# Designing a minibinder against a Listeria DUF5067 domain-containing protein

Target sequence: MNKKFLLTGVALTTLLLASCGEEDTKASNDYNSTPEEAKAKSEELEKEYAEAEKISPKFENDILKNSELQIKITNHKVIKPGEKGNEYGEKPVIAFWYDITNISGADVTPMNWISLIQAFQDNNPDSINELNVGSLPDDQFLDSQSEKIKIGGTVKSAVSYELDDETTPVELVYSDVVSDKEYGRISYNLK

Starting binder: RRIFKKFKEKIKRIRKRFRNYMEEYKKQAKKKGNPDEGVEKIEKQIEKFIEKIEERLMRKLRQ

Co-folded model of the target and the binder:
Amino acid sequence: MNKKFLLTGVALTTLLLASCGEEDTKASNDYNSTPEEAKAKSEELEKEYAEAEKISPKFENDILKNSELQIKITNHKVIKPGEKGNEYGEKPVIAFWYDITNISGADVTPMNWISLIQAFQDNNPDSINELNVGSLPDDQFLDSQSEKIKIGGTVKSAVSYELDDETTPVELVYSDVVSDKEYGRISYNLK
Amino acid sequence: RRIFKKFKEKIKRIRKRFRNYMEEYKKQAKKKGNPDEGVEKIEKQIEKFIEKIEERLMRKLRQ
Repeated sequence: MNKKFLLTGVALTTLLLASCGEEDTKASNDYNSTPEEAKAKSEELEKEYAEAEKISPKFENDILKNSELQIKITNHKVIKPGEKGNEYGEKPVIAFWYDITNISGADVTPMNWISLIQAFQDNNPDSINELNVGSLPDDQFLDSQSEKIKIGGTVKSAVSYELDDETTPVELVYSDVVSDKEYGRISYNLK
Repeated sequence: RRIFKKFKEKIKRIRKRFRNYMEEYKKQAKKKGNPDEGVEKIEKQIEKFIEKIEERLMRKLRQ
């Protein structure tokens, strides 16, 4: 009994979508196949889905990994306003470089970082301080932000965040936005 | 309904994060002399992510 079925209700085999009829129709498609063939296809799809769910999302040791992709952080540094990578910024930024690998996703791009990771500085006991995305700190990656990565492929990219202060460590957090489940967080010192 | 309000707030926070990202991307593309390069592709990807999240949130409400 995998509780993740509830979170992946879009999956064509999820029981919670049976009330829509479309998944069951596809799984029991009598139009183009015998009952035996329709059953075999449905079982194959369920096995593929179950195997994808075996990869538990995690973020530890500079590596974010889920069933679709992996992001490995390879370097980080602070870039002051006016310096290369922050030429027009008004605030210092913390920049991260990373390798992103497509494991099994249909539309994996370097931009997936933005959809998966939030950055914070815990410098105010009364408020959550989520940092705004800063300039792209390495402009060689400007044209690749939206370029799809082939399954099995790995590309490099970078991202930055505007710092609210230069002493508080930056926390990167990976969580599911729908369930609010946190899969991990890593603290990075600014030095 | 109060559950819908919470989901709308989550969508607003996600949209703000992508807005910040898009604003920075556009500024850098403009400064390199290629302001339109990739902008449409990124905007389409952002909307696709938002739609997936909205579908998941609505599905969770039906549970």

All structures and binding effects described here are predicted by computation rather than measured in a laboratory.

1. Binder R17 contacts target I114, Q118 and E130, N20 touches N132, E24 lies along G134 and S135, and K31 meets Y88. Would you expect R17Y/N20A/E24D/K31N to loosen the binder's hold? Prediction: yes, greatly. No reliable complex emerges, so the contacts cannot single out a replacement. The starting binder remains the running best.

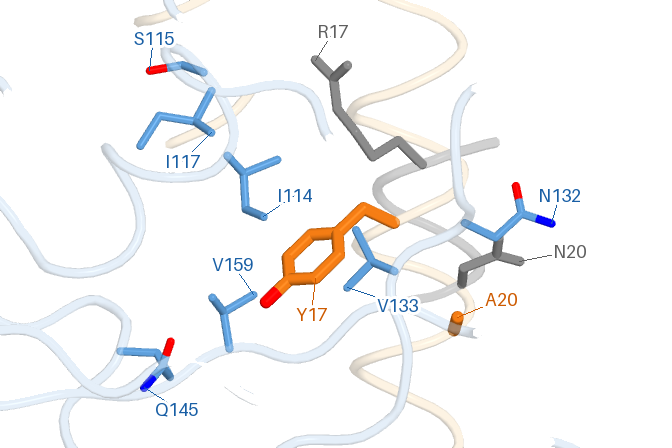
R17Y and N20A near target I114 and N132, with old side chains gray, new ones orange and target residues blue. These views use one predicted model apiece and draw its polar contacts as dashes; the description keeps to bonds found in a majority of the models.

2. Binder K10 hydrogen-bonds to the backbone of target V178 and forms a salt bridge with D180. Does K10R weaken binding? Prediction: no, binding looks unaffected. Arginine keeps the backbone bond and rests against V177 and D180, apparently an even trade for the salt bridge. The variant is set aside.

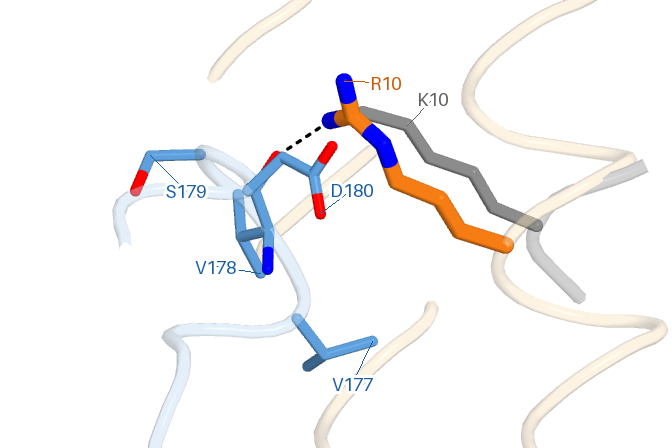
K10R beside target V177, V178 and D180.

3. Binder Y21 sits against target M111, I114 and V133 and hydrogen-bonds to Q145, L57 touches V178, and R59 has no regular partner. Does Y21W/L57V/R59V bind better or worse than the running best? Prediction: worse. The binder shifts, W21 loses the hydrogen bond, V57 hardly reaches V178, and V59 meets target S42. Either the bulkier ring or the shortened side chain at 57 could spoil the fit.

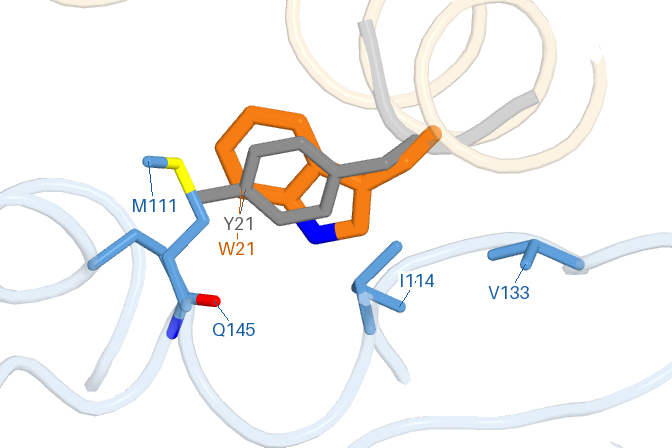
Y21W among target M111, I114, V133 and Q145, with the old binder overlaid on the new pose.

4. Binder R17 forms a salt bridge with target E130 and R56 with D176, while R13 and Q63 lack steady contacts. Would you expect R13E/R17K/R56E/Q63H to loosen the hold? Prediction: yes, considerably. K17 keeps only a hydrogen bond to the I114 backbone, and E56 places a negative charge beside D176. Lost packing and charge repulsion may both contribute.

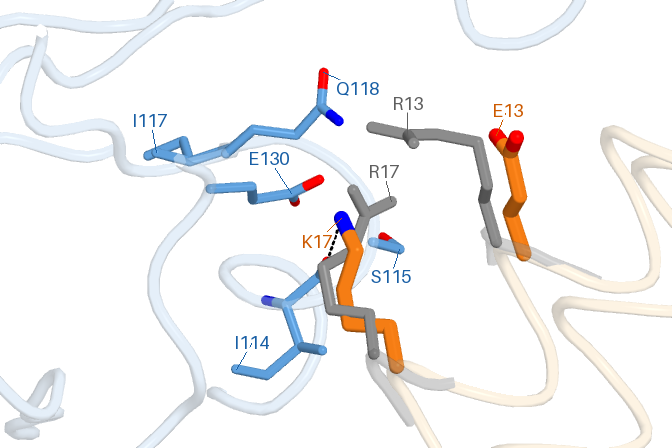
R17K and R13E with target I114, Q118 and E130.

5. Binder K48 only grazes target D107. Does K48R weaken binding? Prediction: no, it stays about level. Arginine keeps the positive charge and is just as peripheral, which probably explains the indifference, although binder K52 gains a salt bridge to D107. The running best is unchanged.

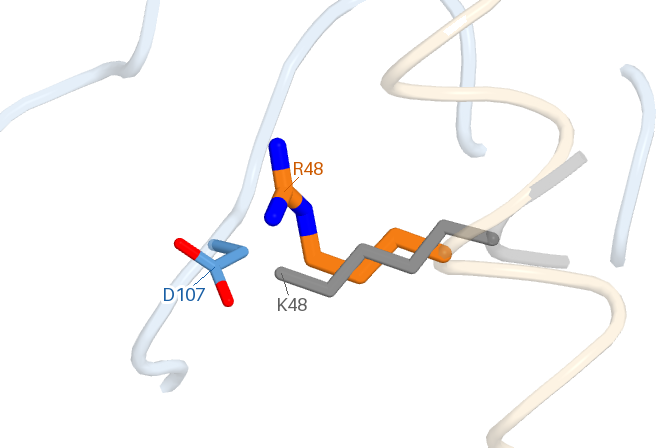
K48R near target D107.

6. Binder K16 hydrogen-bonds to target N132 and E24 to the S135 backbone, while I42 leans on M111. Is K16Y/E24T/I42Y better or worse than the running best? Prediction: worse. Both hydrogen bonds disappear, Y42 lies against target Q145 and S146 instead, and the binder shifts. The lost bonds or the extra bulk near M111 might be responsible.

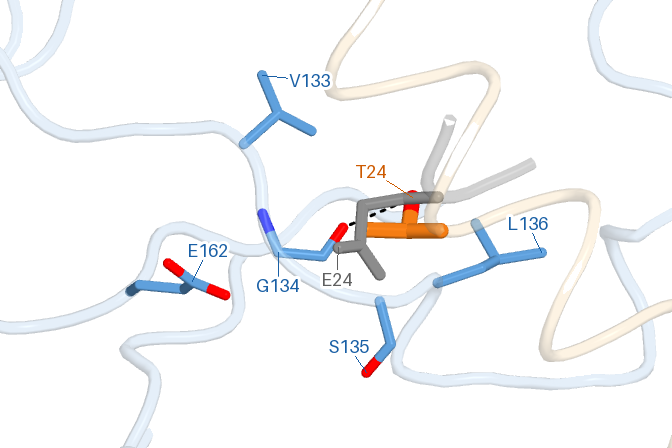
E24T beside target G134, S135 and E162.

7. Binder R17 contacts target I114, Q118 and E130, F49 covers S115, R56 pairs with D176, and R59 is unpartnered. Would you expect R17I/F49V/R56F/R59L to loosen the hold? Prediction: yes, it loosens. In a shifted pose, F56 meets target Y49 and V178, but I17 and V49 make only faint contact. The added hydrophobic packing seems insufficient to replace two salt bridges and a backbone hydrogen bond.

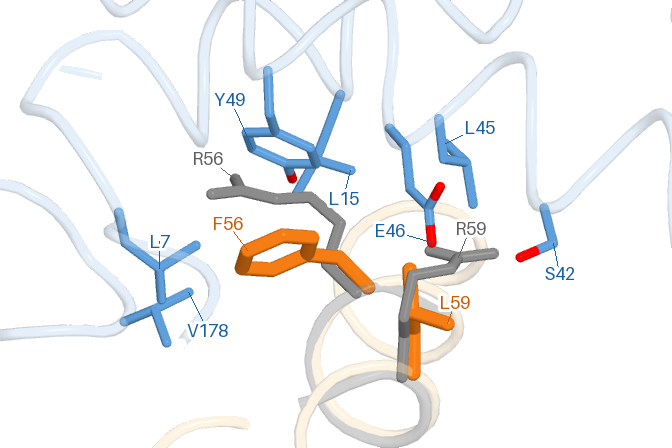
R56F and R59L near target L45, Y49 and V178, with the old binder overlaid on the new pose.

8. Binder R17 hydrogen-bonds to the backbone of target I114, lies against Q118 and pairs with E130. Does R17F alone weaken binding? Prediction: yes, severely, and the binder can no longer be placed reliably. Phenylalanine offers neither charge nor side-chain hydrogen bonds. Since even lysine accompanied a large loss in variant 4, the site probably favors arginine's reach and broad, hydrogen-bonding tip.

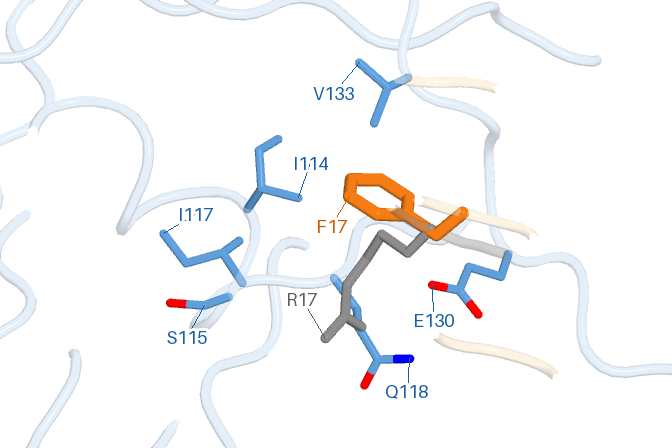
R17F near target I114, Q118 and E130, with the variant overlaid on the earlier pose.

9. Binder Y25 rests against target L142 and Q145. Does Y25F bind better or worse than the running best? Prediction: neither, binding looks about equal. Phenylalanine keeps both contacts, suggesting that the hydroxyl adds little. The starting binder stays in place.

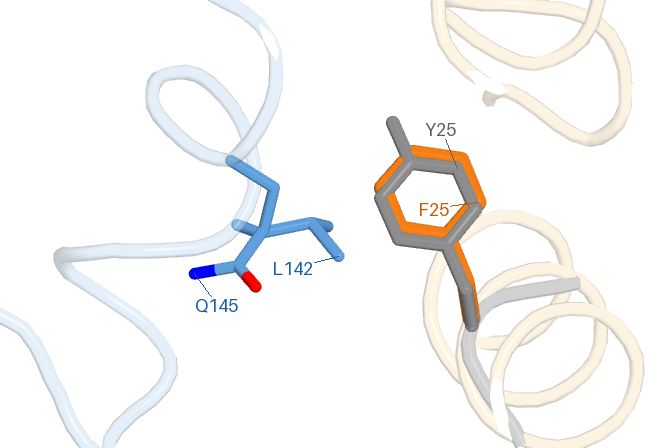
Y25F against target L142 and Q145.

10. Binder K10 contacts target V178 and D180, E24 bonds to the S135 backbone close to acidic E162, and F49 covers S115. Would you expect K10R/E24A/F49I to loosen the hold? Prediction: no, it tightens, making this the running best. R10 adds contact with target V177, A24 fits against G134, and I49 meets M111. K10R alone was neutral, so relief of charge repulsion or new hydrophobic packing may help, though neither is isolated.

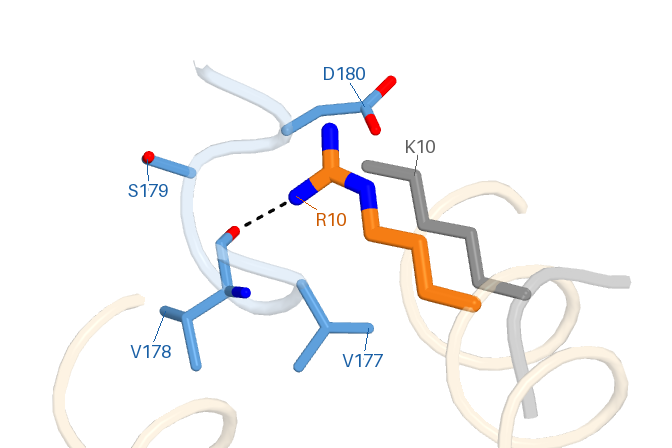
K10R with target V177, V178 and D180.

11. Binder R10 bonds to the backbone of target V178, N20 to N132, and Q28 to D139 and the L136 backbone, while R59 is free. Does R10F/N20Q/Q28V/R59S weaken binding? Prediction: yes, sharply. Q20 preserves its bond, but F10 touches only target V177, and V28 only Y88. Neither side chain can hydrogen-bond, a plausible reason for the loss.

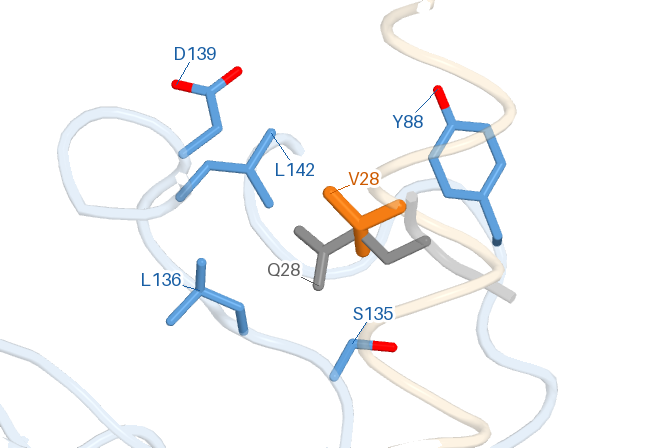
Q28V among target Y88, L136, D139 and L142.

12. Binder Y25 now touches target L142 and hydrogen-bonds to its backbone. Is Y25I better or worse than the running best? Prediction: better, and it is carried forward. Isoleucine contacts target L136 instead. Binder K27 gains a salt bridge to target E90 and K32 reaches Y88, although Q28 loses contacts. With phenylalanine neutral earlier, a smaller, branched side chain may let this end of the helix settle more comfortably.

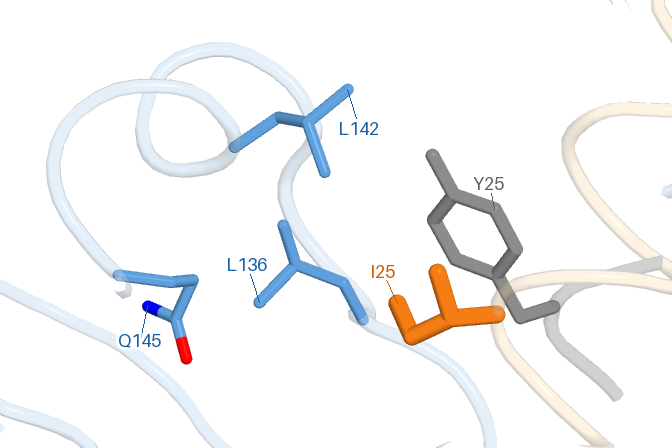
Y25I near target L136, L142 and Q145.

13. Binder Q45 hydrogen-bonds to target D107 and lies against T109, M111 and S146. Would you expect Q45E to loosen the hold? Prediction: no, the hold is about unchanged. Glutamate loses the bond but keeps the packing, so shape may matter more than charge here. The variant is not kept.

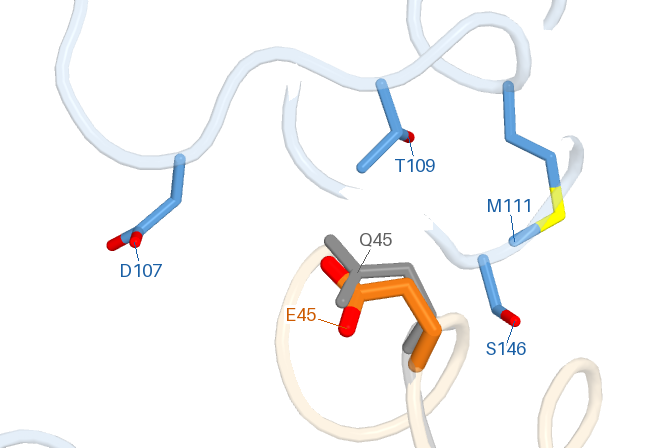
Q45E among target D107, T109, M111 and S146.

14. Binder Y21 touches target M111, I114 and V133 and hydrogen-bonds to Q145. Does Y21Q weaken binding? Prediction: yes, by a wide margin. Glutamine keeps the hydrogen bond but loses M111, and the binder shifts. The ring's hydrophobic surface probably matters, and the tryptophan in variant 3 hints that size or the hydroxyl counts too.

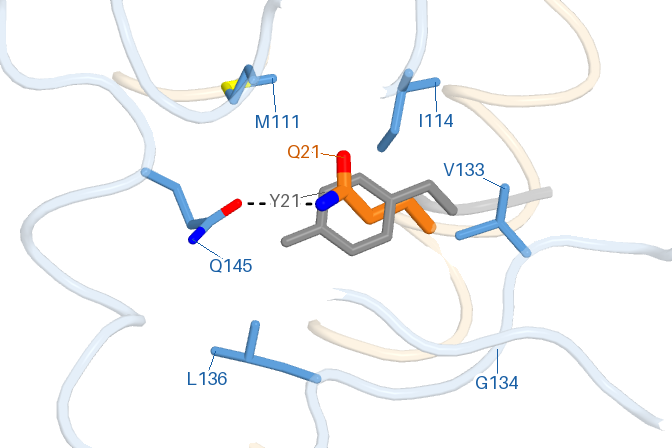
Y21Q among target M111, I114, V133 and Q145.

15. Binder K12 has no regular partner, K31 touches target Y88, Q45 bonds to D107, and K52 pairs with E68. Does K12E/K31G/Q45E/K52T bind better or worse than the running best? Prediction: better, and it takes over. The binder shifts, and the G31 backbone hydrogen-bonds to target Y88. Binder R13 pairs with target D180, R56 switches from D176 to E68, and E12 and T52 lack steady contacts. Q45E alone was neutral, and the contacts leave the decisive change unclear.

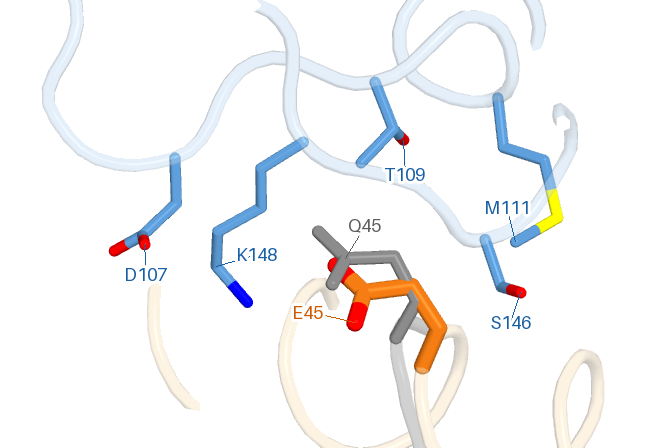
Q45E with target T109, M111, S146 and K148.

Variant 15 is the overall best, predicted to bind far better than the start, with a confidently modelled interface. It carries K10R/K12E/E24A/Y25I/K31G/Q45E/F49I/K52T.

Final binder: RRIFKKFKERIERIRKRFRNYMEAIKKQAKGKGNPDEGVEKIEKEIEKIIETIEERLMRKLRQ

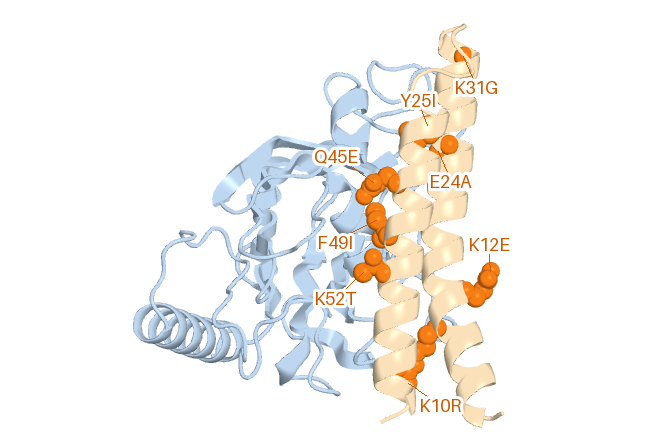
The final complex, with the target pale blue, the binder pale orange and changed side chains as orange spheres.

The predictions most clearly favor binder R17, hydrogen-bonded to the backbone of target I114 and S115, and binder Y21, covering target M111, I114 and V133. Around them, hydrophobic binder residues 14, 18, 42, 46, 49 and 57 meet target M111, I114, S115, V177 and V178. Isoleucine is favored over a ring at binder position 25, although it has no steady contact in the final complex.

With less certainty, the predictions favor small residues at binder positions 24 and 31, hydrogen-bonding side chains at 20 and 28, and positive charges at 10 and 56, facing target D180 and E68. Binder positions 45 and 48 tolerate similarly shaped replacements. The changes to avoid are replacing R17 or Y21 and, more tentatively, making polar contacts hydrophobic or placing acidic side chains beside target E162 or D176.